The surface covered by the binder is a largely nonpolar patch of alanine-rich helices and an adjoining loop on a transcriptional regulator from Cupriavidus. The binder is a nanobody (VHH) of 125 residues, numbered sequentially along the chain rather than by an antibody scheme. All structures and outcomes here are computational predictions, and real binding may differ.

Target sequence: MNTPLNQSALASAVDALGGLSKAATALNVTTNRLANWLKRGVPAERCPDIEAATGVPCEVLRPDVNWQVLRRIPTHVHSNGELQQSVVSGDER

Starting nanobody: QVQLVETGGGLVQTGGSLRLSCKASGRTFVAYDMGWFRQAPGKERDFVAKISIRSGSTTYADSVKGRFTISRDNASNMVYLLMNNLKPEDTAVYYCAAQPAYLNLPMRPENVQYWGQGTQVTVSS

The two are predicted to dock like this:
Amino acid sequence: MNTPLNQSALASAVDALGGLSKAATALNVTTNRLANWLKRGVPAERCPDIEAATGVPCEVLRPDVNWQVLRRIPTHVHSNGELQQSVVSGDER
Amino acid sequence: QVQLVETGGGLVQTGGSLRLSCKASGRTFVAYDMGWFRQAPGKERDFVAKISIRSGSTTYADSVKGRFTISRDNASNMVYLLMNNLKPEDTAVYYCAAQPAYLNLPMRPENVQYWGQGTQVTVSS
């Protein structure tokens, strides 16, 4: 019988860091927040930071988020080749 | 961005020693296994050594076991490769490598996410 912690890539990264408390310190978040993320998912706006720190892709951290669309949506102004992507801050859990 | 920078390469005589260093920049390297690969002219990039982020456990290629020692200093974000009893066959460009620890896979080129630029080691007879 496996818990969500044993089945997720983030949980595997937490284990590699030596457990919840050590991982929270290494990721610069509180232990309670990290525990909540393991249970409910990482907030979409934090996924790029967690991917950078752990290598776990955003698509794995939040498979419910359409990352392909978010990364391709340009801003209102796209005439000079500059693109600005807005990531909605949301946690449906 | 994540960057790996190797130093410490050079020319050394057979039987000599050399210590390579790899500095990992940025705080984004907290959950990566680190390692070394090497590539001689005309050959594939071959595994040399790996060190785990968590416990410091190490793995070595058979050809270097007993001669090379990988170590890690998390406070300075440094990885080292101490190379003793060097042989001409150790001549290669040595690359620092970072692989996401959550993968829990052998360190192989296809699993490495970040590579350094490489440092030349030349062992003369």
């Amino acid at each position: 019988m496996n818990t969500p912690l044993n089945q997720s890539a983030l949980a595997s990264a937490v284990d590699a860091l030596g457990g919840l408390s050590k991982a929270a310190t290494a990721l610069n978040v509180t232990t309670n927040r990290l525990a909540n993320w393991l249970k409910r998912g990482v907030p979409a706006e934090r996924c790029p930071d967690i991917e950078a720190a752990t290598g776990v892709p955003c698509e794995v951290l939040r498979p419910d988020v359409n990352w392909q669309v978010l990364r391709r949506i340009p801003t209102h102004v796209h005439s000079n080749g500059e693109l600005q992507q807005s990531v909605v801050s949301g946690d449906e859990r | 961005q994540v960057q790996l920078v190797e130093t410490g390469g050079g020319l050394v005589q057979t039987g000599g020693s050399l210590r390579l260093s790899c500095k990992a920049s940025g705080r984004t390297f907290v959950a990566y296994d680190m390692g070394w690969f090497r590539q001689a002219p005309g050959k594939e990039r071959d595994f040399v050594a790996k060190i785990s982020i968590r416990s410091g456990s190490t793995t070595y290629a058979d050809s270097v076991k007993g001669r090379f020692t990988i170590s890690r200093d998390n406070a300075s974000n440094m990885v080292y490769l101490l190379m003793n009893n060097l042989k001409p066959e150790d001549t290669a460009v040595y690359y620092c490598a970072a692989q996401p620890a959550y993968l829990n896979l052998p360190m192989r080129p296809e699993n490495v996410q970040y590579w350094g630029q490489g440092t030349q080691v030349t062992v003369s007879s």

In the starting design, CDR1 residues Val30, Ala31 and Tyr32 lie against target Leu17, Ala26, Ala53 and Thr54. From CDR2, Ile53 and Arg54 meet target Ala16. From CDR3, Pro100 rests on target Gly55, while Tyr102 spans target Ala9, Ser12, Ala13, Gly55 and Val56 and hydrogen bonds to Ser12 through its backbone. Mutations always refer to the binder, and each variant is compared with its parent, the best design up to that point.

The I53Q variant ranks far lower than the parent. Ile53 packs against target Ala16, whereas with glutamine the binder has no reliable placement. A polar amide is probably a poor partner for the alanine methyl group.

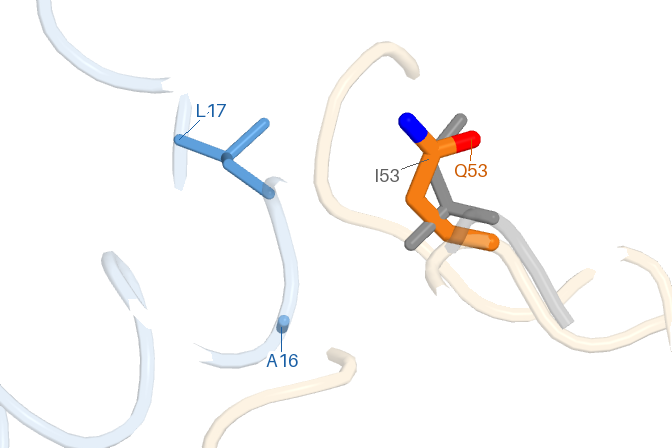
I53Q near target Ala16 and Leu17, with the old side chain gray, the new one orange and target residues blue. The close-ups each come from a single predicted structure, whose polar contacts are dashed; only those that persist from model to model count as bonds in the text.

With A101S in CDR3, predicted affinity is much lower. Ala101 only grazes target Ala16, yet adding a hydroxyl leaves the complex unresolved. So slight a contact does not explain the result.

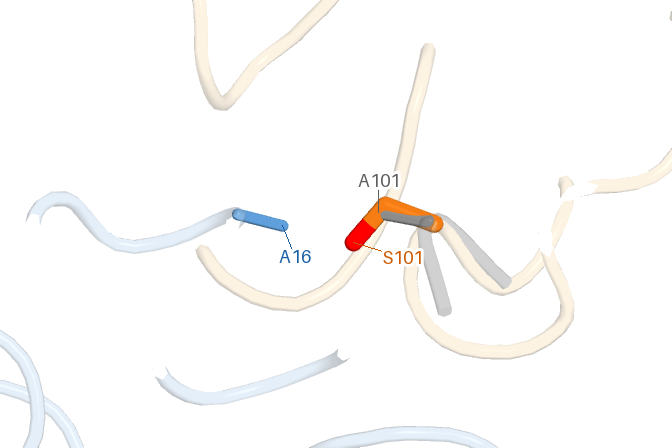
A101S beside target Ala16, with the variant laid onto the parent's pose.

The combination of A31N, I53T and R54L is far inferior by the score. In the parent, Ala31 packs on target Leu17 and Thr54 and shares a backbone hydrogen bond with Ala53. Arg54 forms a salt bridge with target Asp15 and a hydrogen bond to its backbone. The variant, which has no dependable pose, gives up that charge and makes two nonpolar contacts more polar, but these effects cannot be separated.

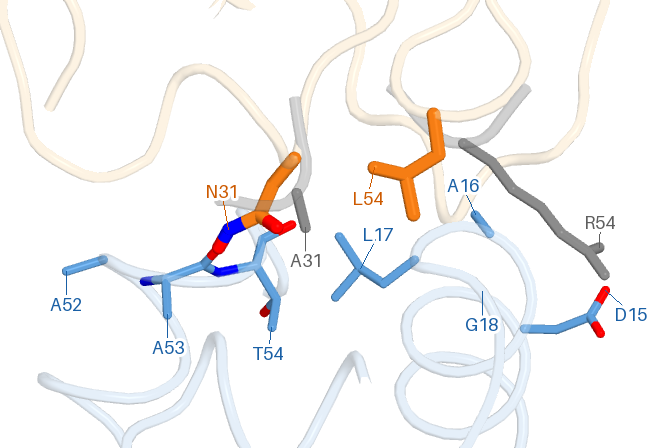
A31N and R54L among target residues including Asp15, Ala16, Leu17 and Thr54.

Y32N, P100I and Y102F together rank much lower. The original residues cover target Thr54, Gly55 and the stretch from Ala9 to Ala13, and no clear binding mode survives their replacement. The loss of an aromatic ring, of proline's rigidity or of a hydroxyl could each contribute.

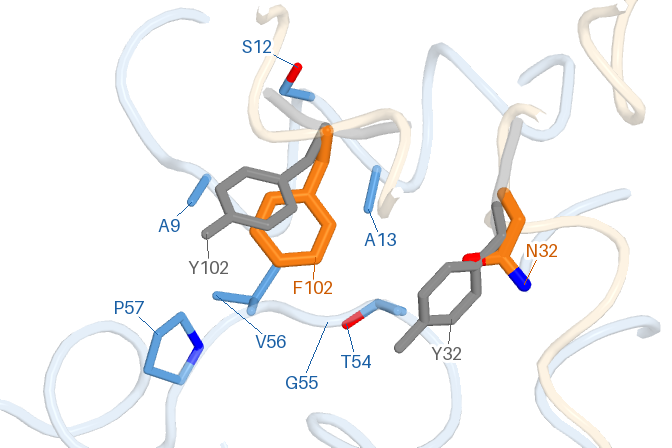
Y102F and Y32N laid onto the parent's pose, near target Ala9, Ser12, Ala13 and Thr54.

Within CDR1, V30I, A31L and Y32R give a far lower predicted affinity. The parent residues pack around target Ala26, Ala53 and Thr54, but the variant cannot be placed with confidence. Bulkier aliphatic groups may fit poorly, or the new charge may be unwelcome.

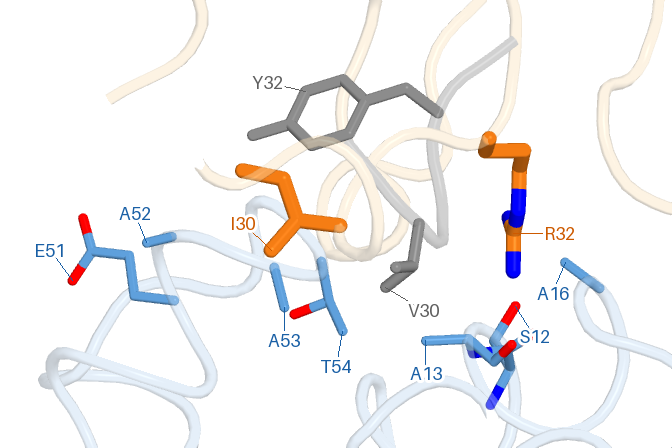
V30I and Y32R laid onto the parent's pose, with target residues including Ala52, Ala53 and Thr54.

T28R leaves the ranking essentially unchanged. Thr28 makes only glancing contact with target Ala52 and Ala53, whereas Arg28 hydrogen bonds to the backbone of target Ala26, and binder Arg27 gains a salt bridge to target Asp49. Such peripheral polar bonds may only repay the cost of displacing water. The starting design remains the parent.

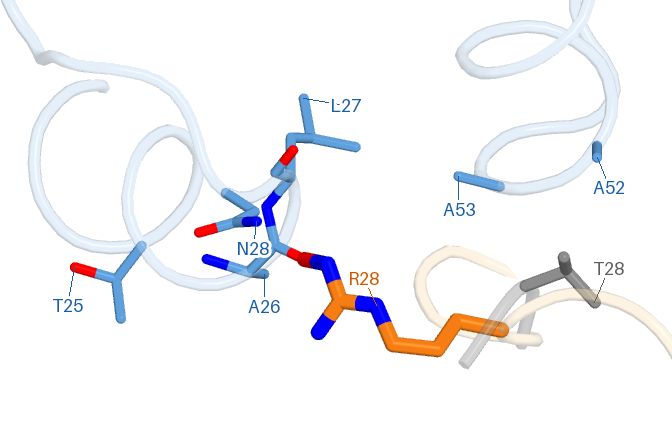
T28R near target Ala26, Ala52 and Ala53.

A variant carrying V30G, A31F and Y32W is superior by the score. Phe31 extends the alanine's packing on target Leu17 and Thr54 to Ala13, Ala23, Ala26, Leu27 and Ala53, although the backbone hydrogen bond from position 31 is lost. Trp32 now hydrogen bonds to the backbone of target Ala53 and packs along Ala53 to Gly55, where tyrosine reached only Thr54. Gly30 gives up the valine's packing and just brushes target Leu17, while binder Thr28 settles against target Ala53. Burial of the larger rings is a plausible explanation, though no mutation is tested alone. All three are carried forward.

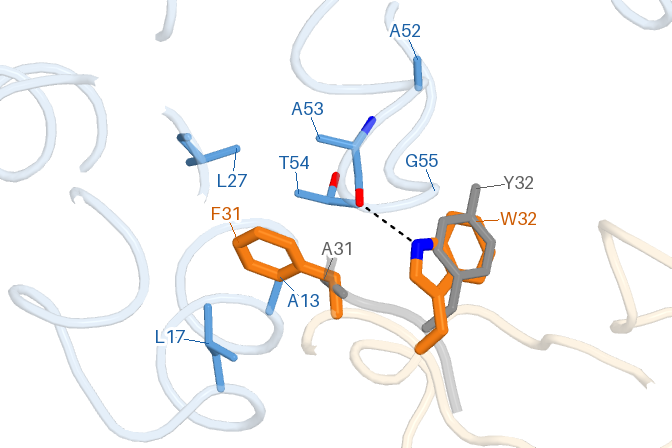
A31F and Y32W with target residues including Ala13, Leu17, Leu27, Ala53 and Thr54.

Predicted affinity is far lower after F31V. The phenyl ring occupies a hollow lined by target alanines and leucines, and with valine no convincing complex emerges. A short, branched side chain presumably cannot fill the same space, even though it is hydrophobic.

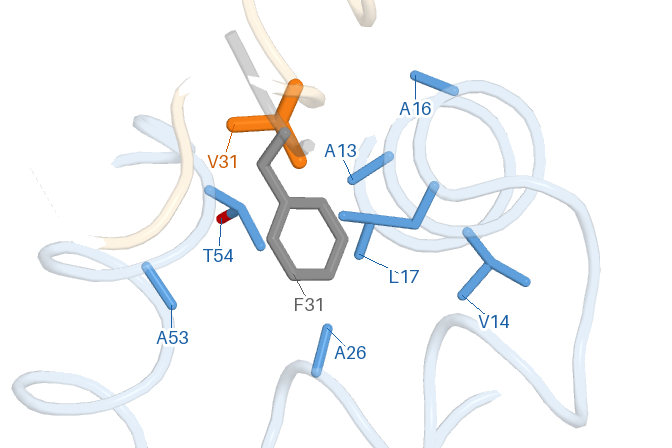
F31V among target residues including Ala13, Leu17, Ala26 and Thr54.

Pairing R54N with Y102I produces a much inferior variant by the score. In this parent, Arg54 hydrogen bonds to target Ser12 as well as pairing with Asp15, and Tyr102 lies across the helix and loop. The variant's position is undefined, perhaps because asparagine lacks the reach and charge, or isoleucine the broad face.

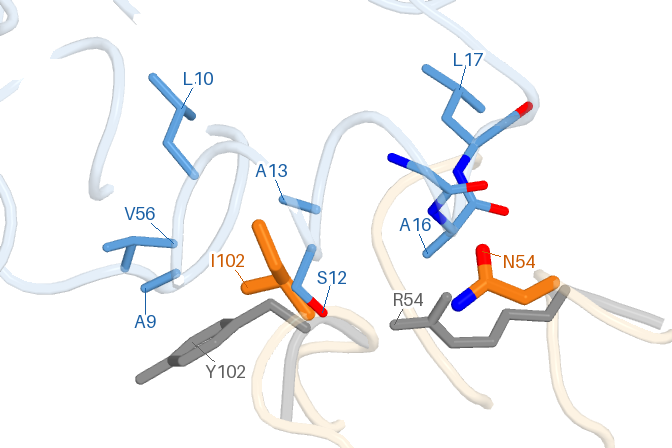
Y102I and R54N laid onto the parent's pose, near target Ala9, Ser12, Asp15 and Val56.

W32L, R54L and Y114P jointly rank far lower. Leucine can reproduce neither the side-chain hydrogen bonding of Trp32 nor the arginine's salt bridge to target Asp15. Tyr114 scarcely reaches target Ala52, but proline there could distort CDR3. With no trustworthy pose, the cause stays open.

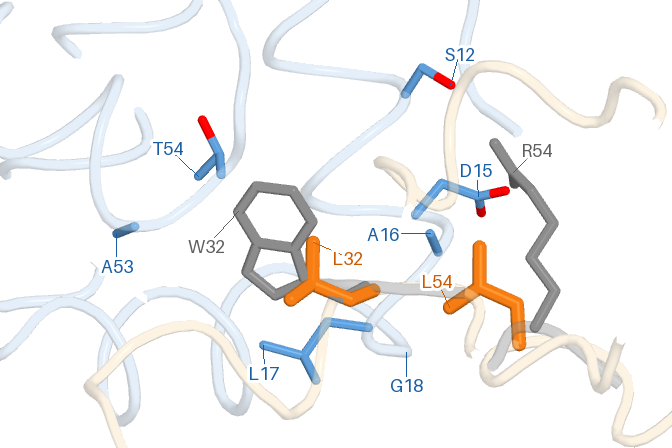
R54L and W32L laid onto the parent's pose, near target Ser12, Asp15, Ala53 and Thr54.

For T28F, G30Y and F31I, predicted affinity is much lower. Rings replace Thr28, next to target Ala53, and Gly30, next to target Leu17, while the central ring at position 31 is removed. The complex is unresolved, suggesting that nearby aromatic bulk does not substitute for Phe31, although crowding is also possible.

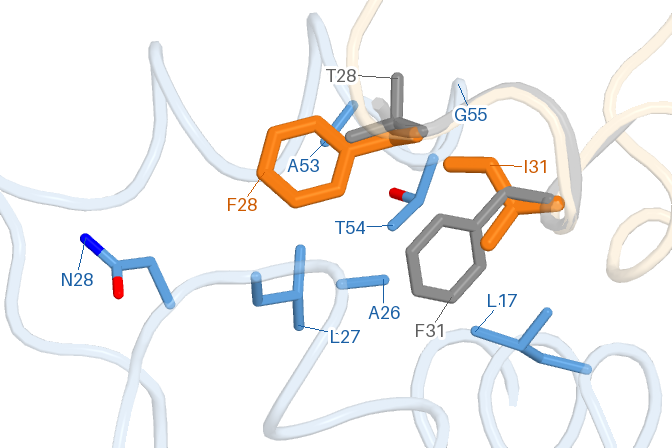
F31I and T28F laid onto the parent's pose, near target Leu17, Ala26, Leu27 and Ala53.

The double mutation F31H and Y102P is far inferior by the score. Histidine brings polar nitrogens to the nonpolar site of Phe31. Proline removes both the Tyr102 ring and the backbone NH that may serve in its bond to target Ser12. Either could account for the lack of a reliable pose.

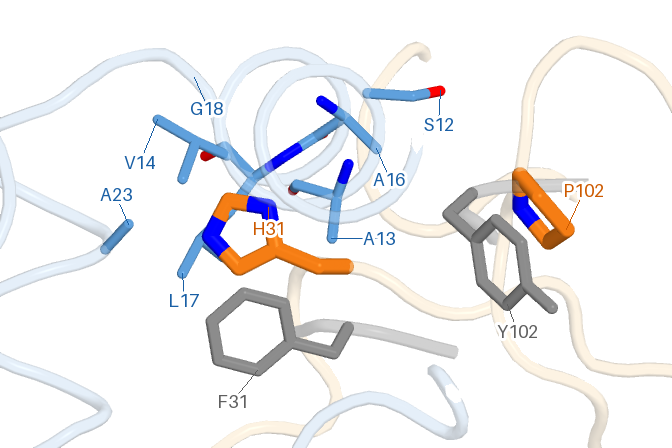
F31H and Y102P laid onto the parent's pose, near target Ser12, Ala13, Leu17 and Ala23.

R27W with G30E ranks higher. Arg27 packs on target Asn28 in the parent, whereas Trp27 lightly touches target Ala52 and Ala53. Glu30 packs against target Ala26, probably through its methylene groups, and forms no salt bridge. Binder Ile53 also gains target Leu17, while binder Thr28 and Trp32 lose their packing on target Ala53. The interface appears to shift a little, and this variant becomes the parent.

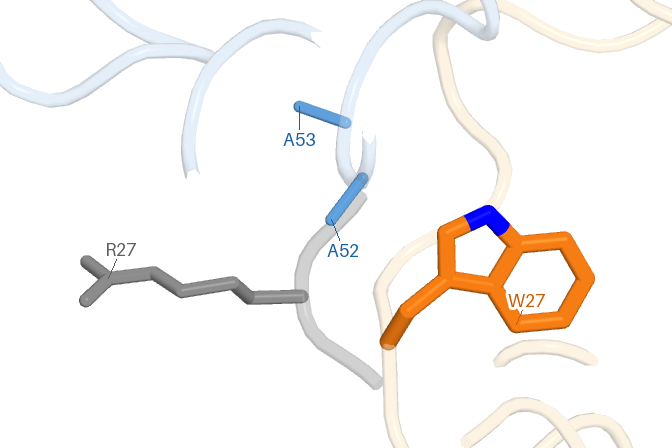
R27W near target Ala52 and Ala53, with the previous binder laid onto the new pose.

The reversion E30G has lower predicted affinity. Packing on target Ala26 gives way to a faint contact with target Leu17. This isolates a contribution from Glu30, which may cover Ala26 or steady the loop, and the glutamate is retained.

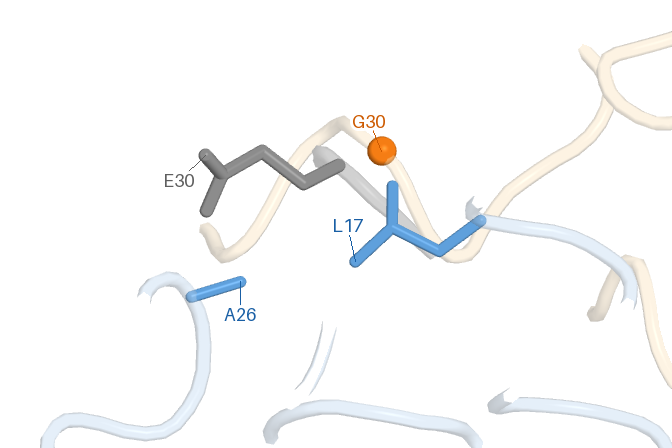
E30G near target Leu17 and Ala26.

F31P ranks far below the parent. The ring's extensive contacts, including target Leu17 and Leu27, are exchanged for a complex that cannot be placed reliably. Proline is likely too short to reach them and also constrains the CDR1 backbone.

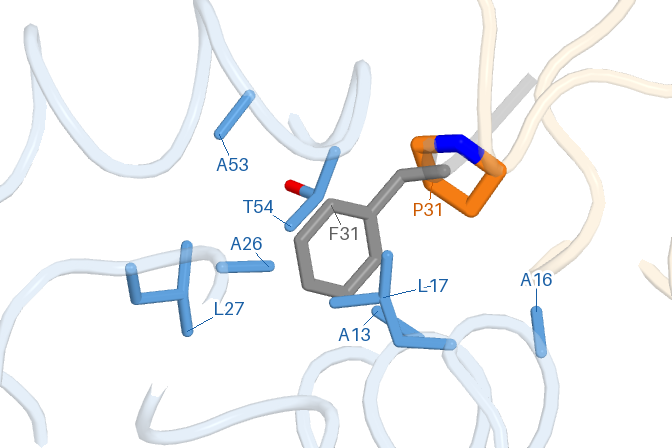
F31P among target residues including Ala13, Leu17, Leu27 and Thr54.

By the score, R54V is inferior. Arg54 has no consistent target contact in this parent, and Val54 does pack on target Ala16, but the backbone hydrogen bond from binder Tyr102 to target Ser12 disappears. The arginine may support that neighboring interaction indirectly, so a local gain in packing need not benefit the whole interface.

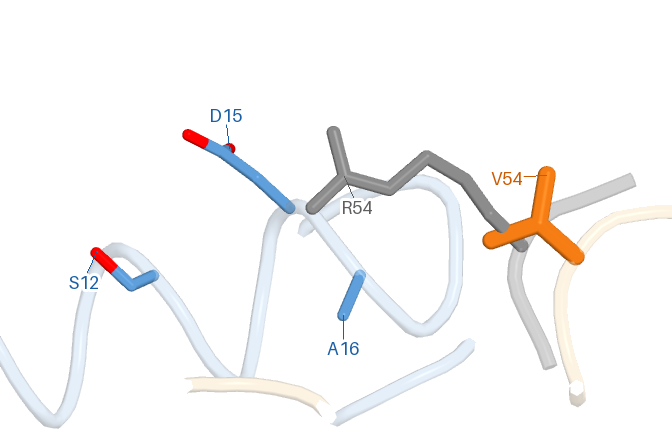
R54V near target Ser12, Asp15 and Ala16.

Predicted affinity is higher with I53V. Both side chains pack on target Ala16 and Leu17, so the contacts do not explain the difference. Valine may simply fit more easily while remaining nonpolar. The mutation is carried forward.

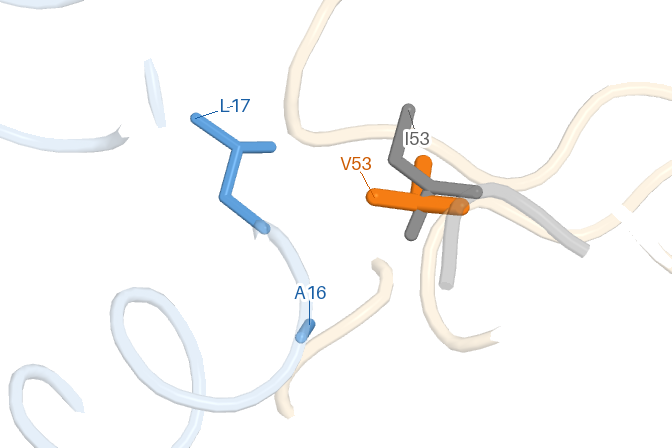
I53V against target Ala16 and Leu17.

V53F combined with Y102F ranks much lower and has no dependable binding mode. A phenyl ring may be too large for the space Val53 occupies against target Ala16 and Leu17. Position 102 loses only its hydroxyl, and because its bond to target Ser12 uses the backbone, the contacts do not show whether that loss matters.

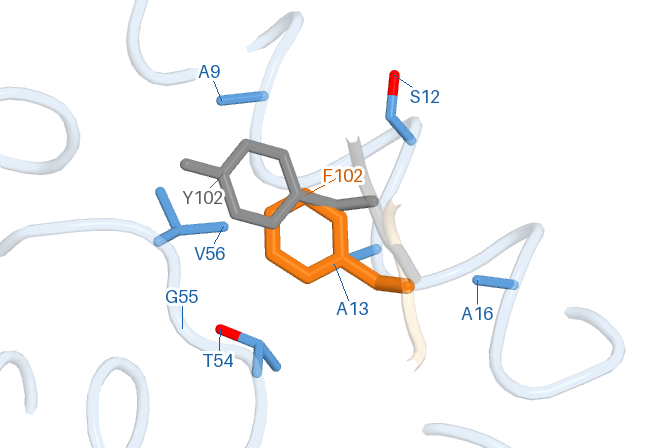
Y102F near target Ala9, Ser12, Ala13, Gly55 and Val56.

With F31Y, R54N and Y102N, the variant is far inferior by the score. Tyrosine adds a hydroxyl at the nonpolar site of Phe31. The asparagines shorten Arg54, here contacting target Ser12 and Ala16, and remove the broad ring of Tyr102. No confident placement results, and no single mutation can be blamed.

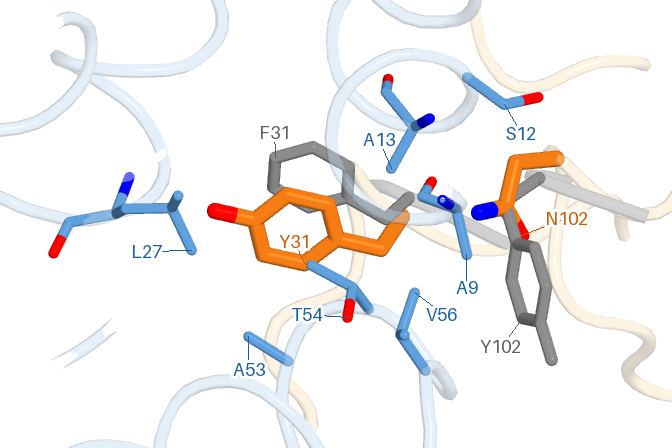
F31Y and Y102N laid onto the parent's pose, near target Ala9, Ser12, Leu27 and Val56.

The best design overall is the I53V variant, which carries R27W, V30E, A31F, Y32W and I53V relative to the start. It ranks far higher than the starting nanobody, and its interface is predicted with confidence.

Final nanobody: QVQLVETGGGLVQTGGSLRLSCKASGWTFEFWDMGWFRQAPGKERDFVAKISVRSGSTTYADSVKGRFTISRDNASNMVYLLMNNLKPEDTAVYYCAAQPAYLNLPMRPENVQYWGQGTQVTVSS

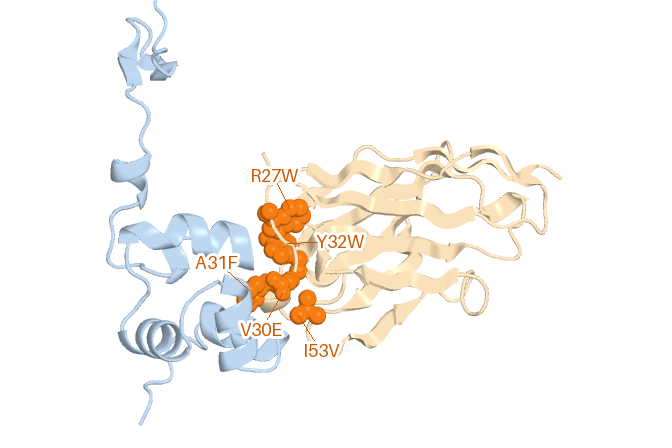
The final complex, with the target pale blue, the binder pale orange and side chains that differ from the start as orange spheres.

The predictions favor a binder that covers this target's small nonpolar residues with well-fitted aromatic rings. Phe31 is central, packing between target Ala13, Leu17, Ala23, Ala26, Leu27, Ala53 and Thr54. Trp32 adds packing on target Thr54 and Gly55 and a hydrogen bond to the Ala53 backbone. Tyr102, beside Pro100, links the target's Ala9 to Ala13 stretch with its Gly55 and Val56 loop, although neither binder residue is mutated alone. Around these rings, position 53 favors a compact hydrophobic side chain, position 30 glutamate over glycine, and position 54 arginine over valine.

The predictions argue against valine or proline at position 31, glutamine at 53 and serine at 101. Every combination that replaces Tyr102 also ranks far lower, while extra polar bonds from positions 27 and 28 bring no evident gain in predicted affinity.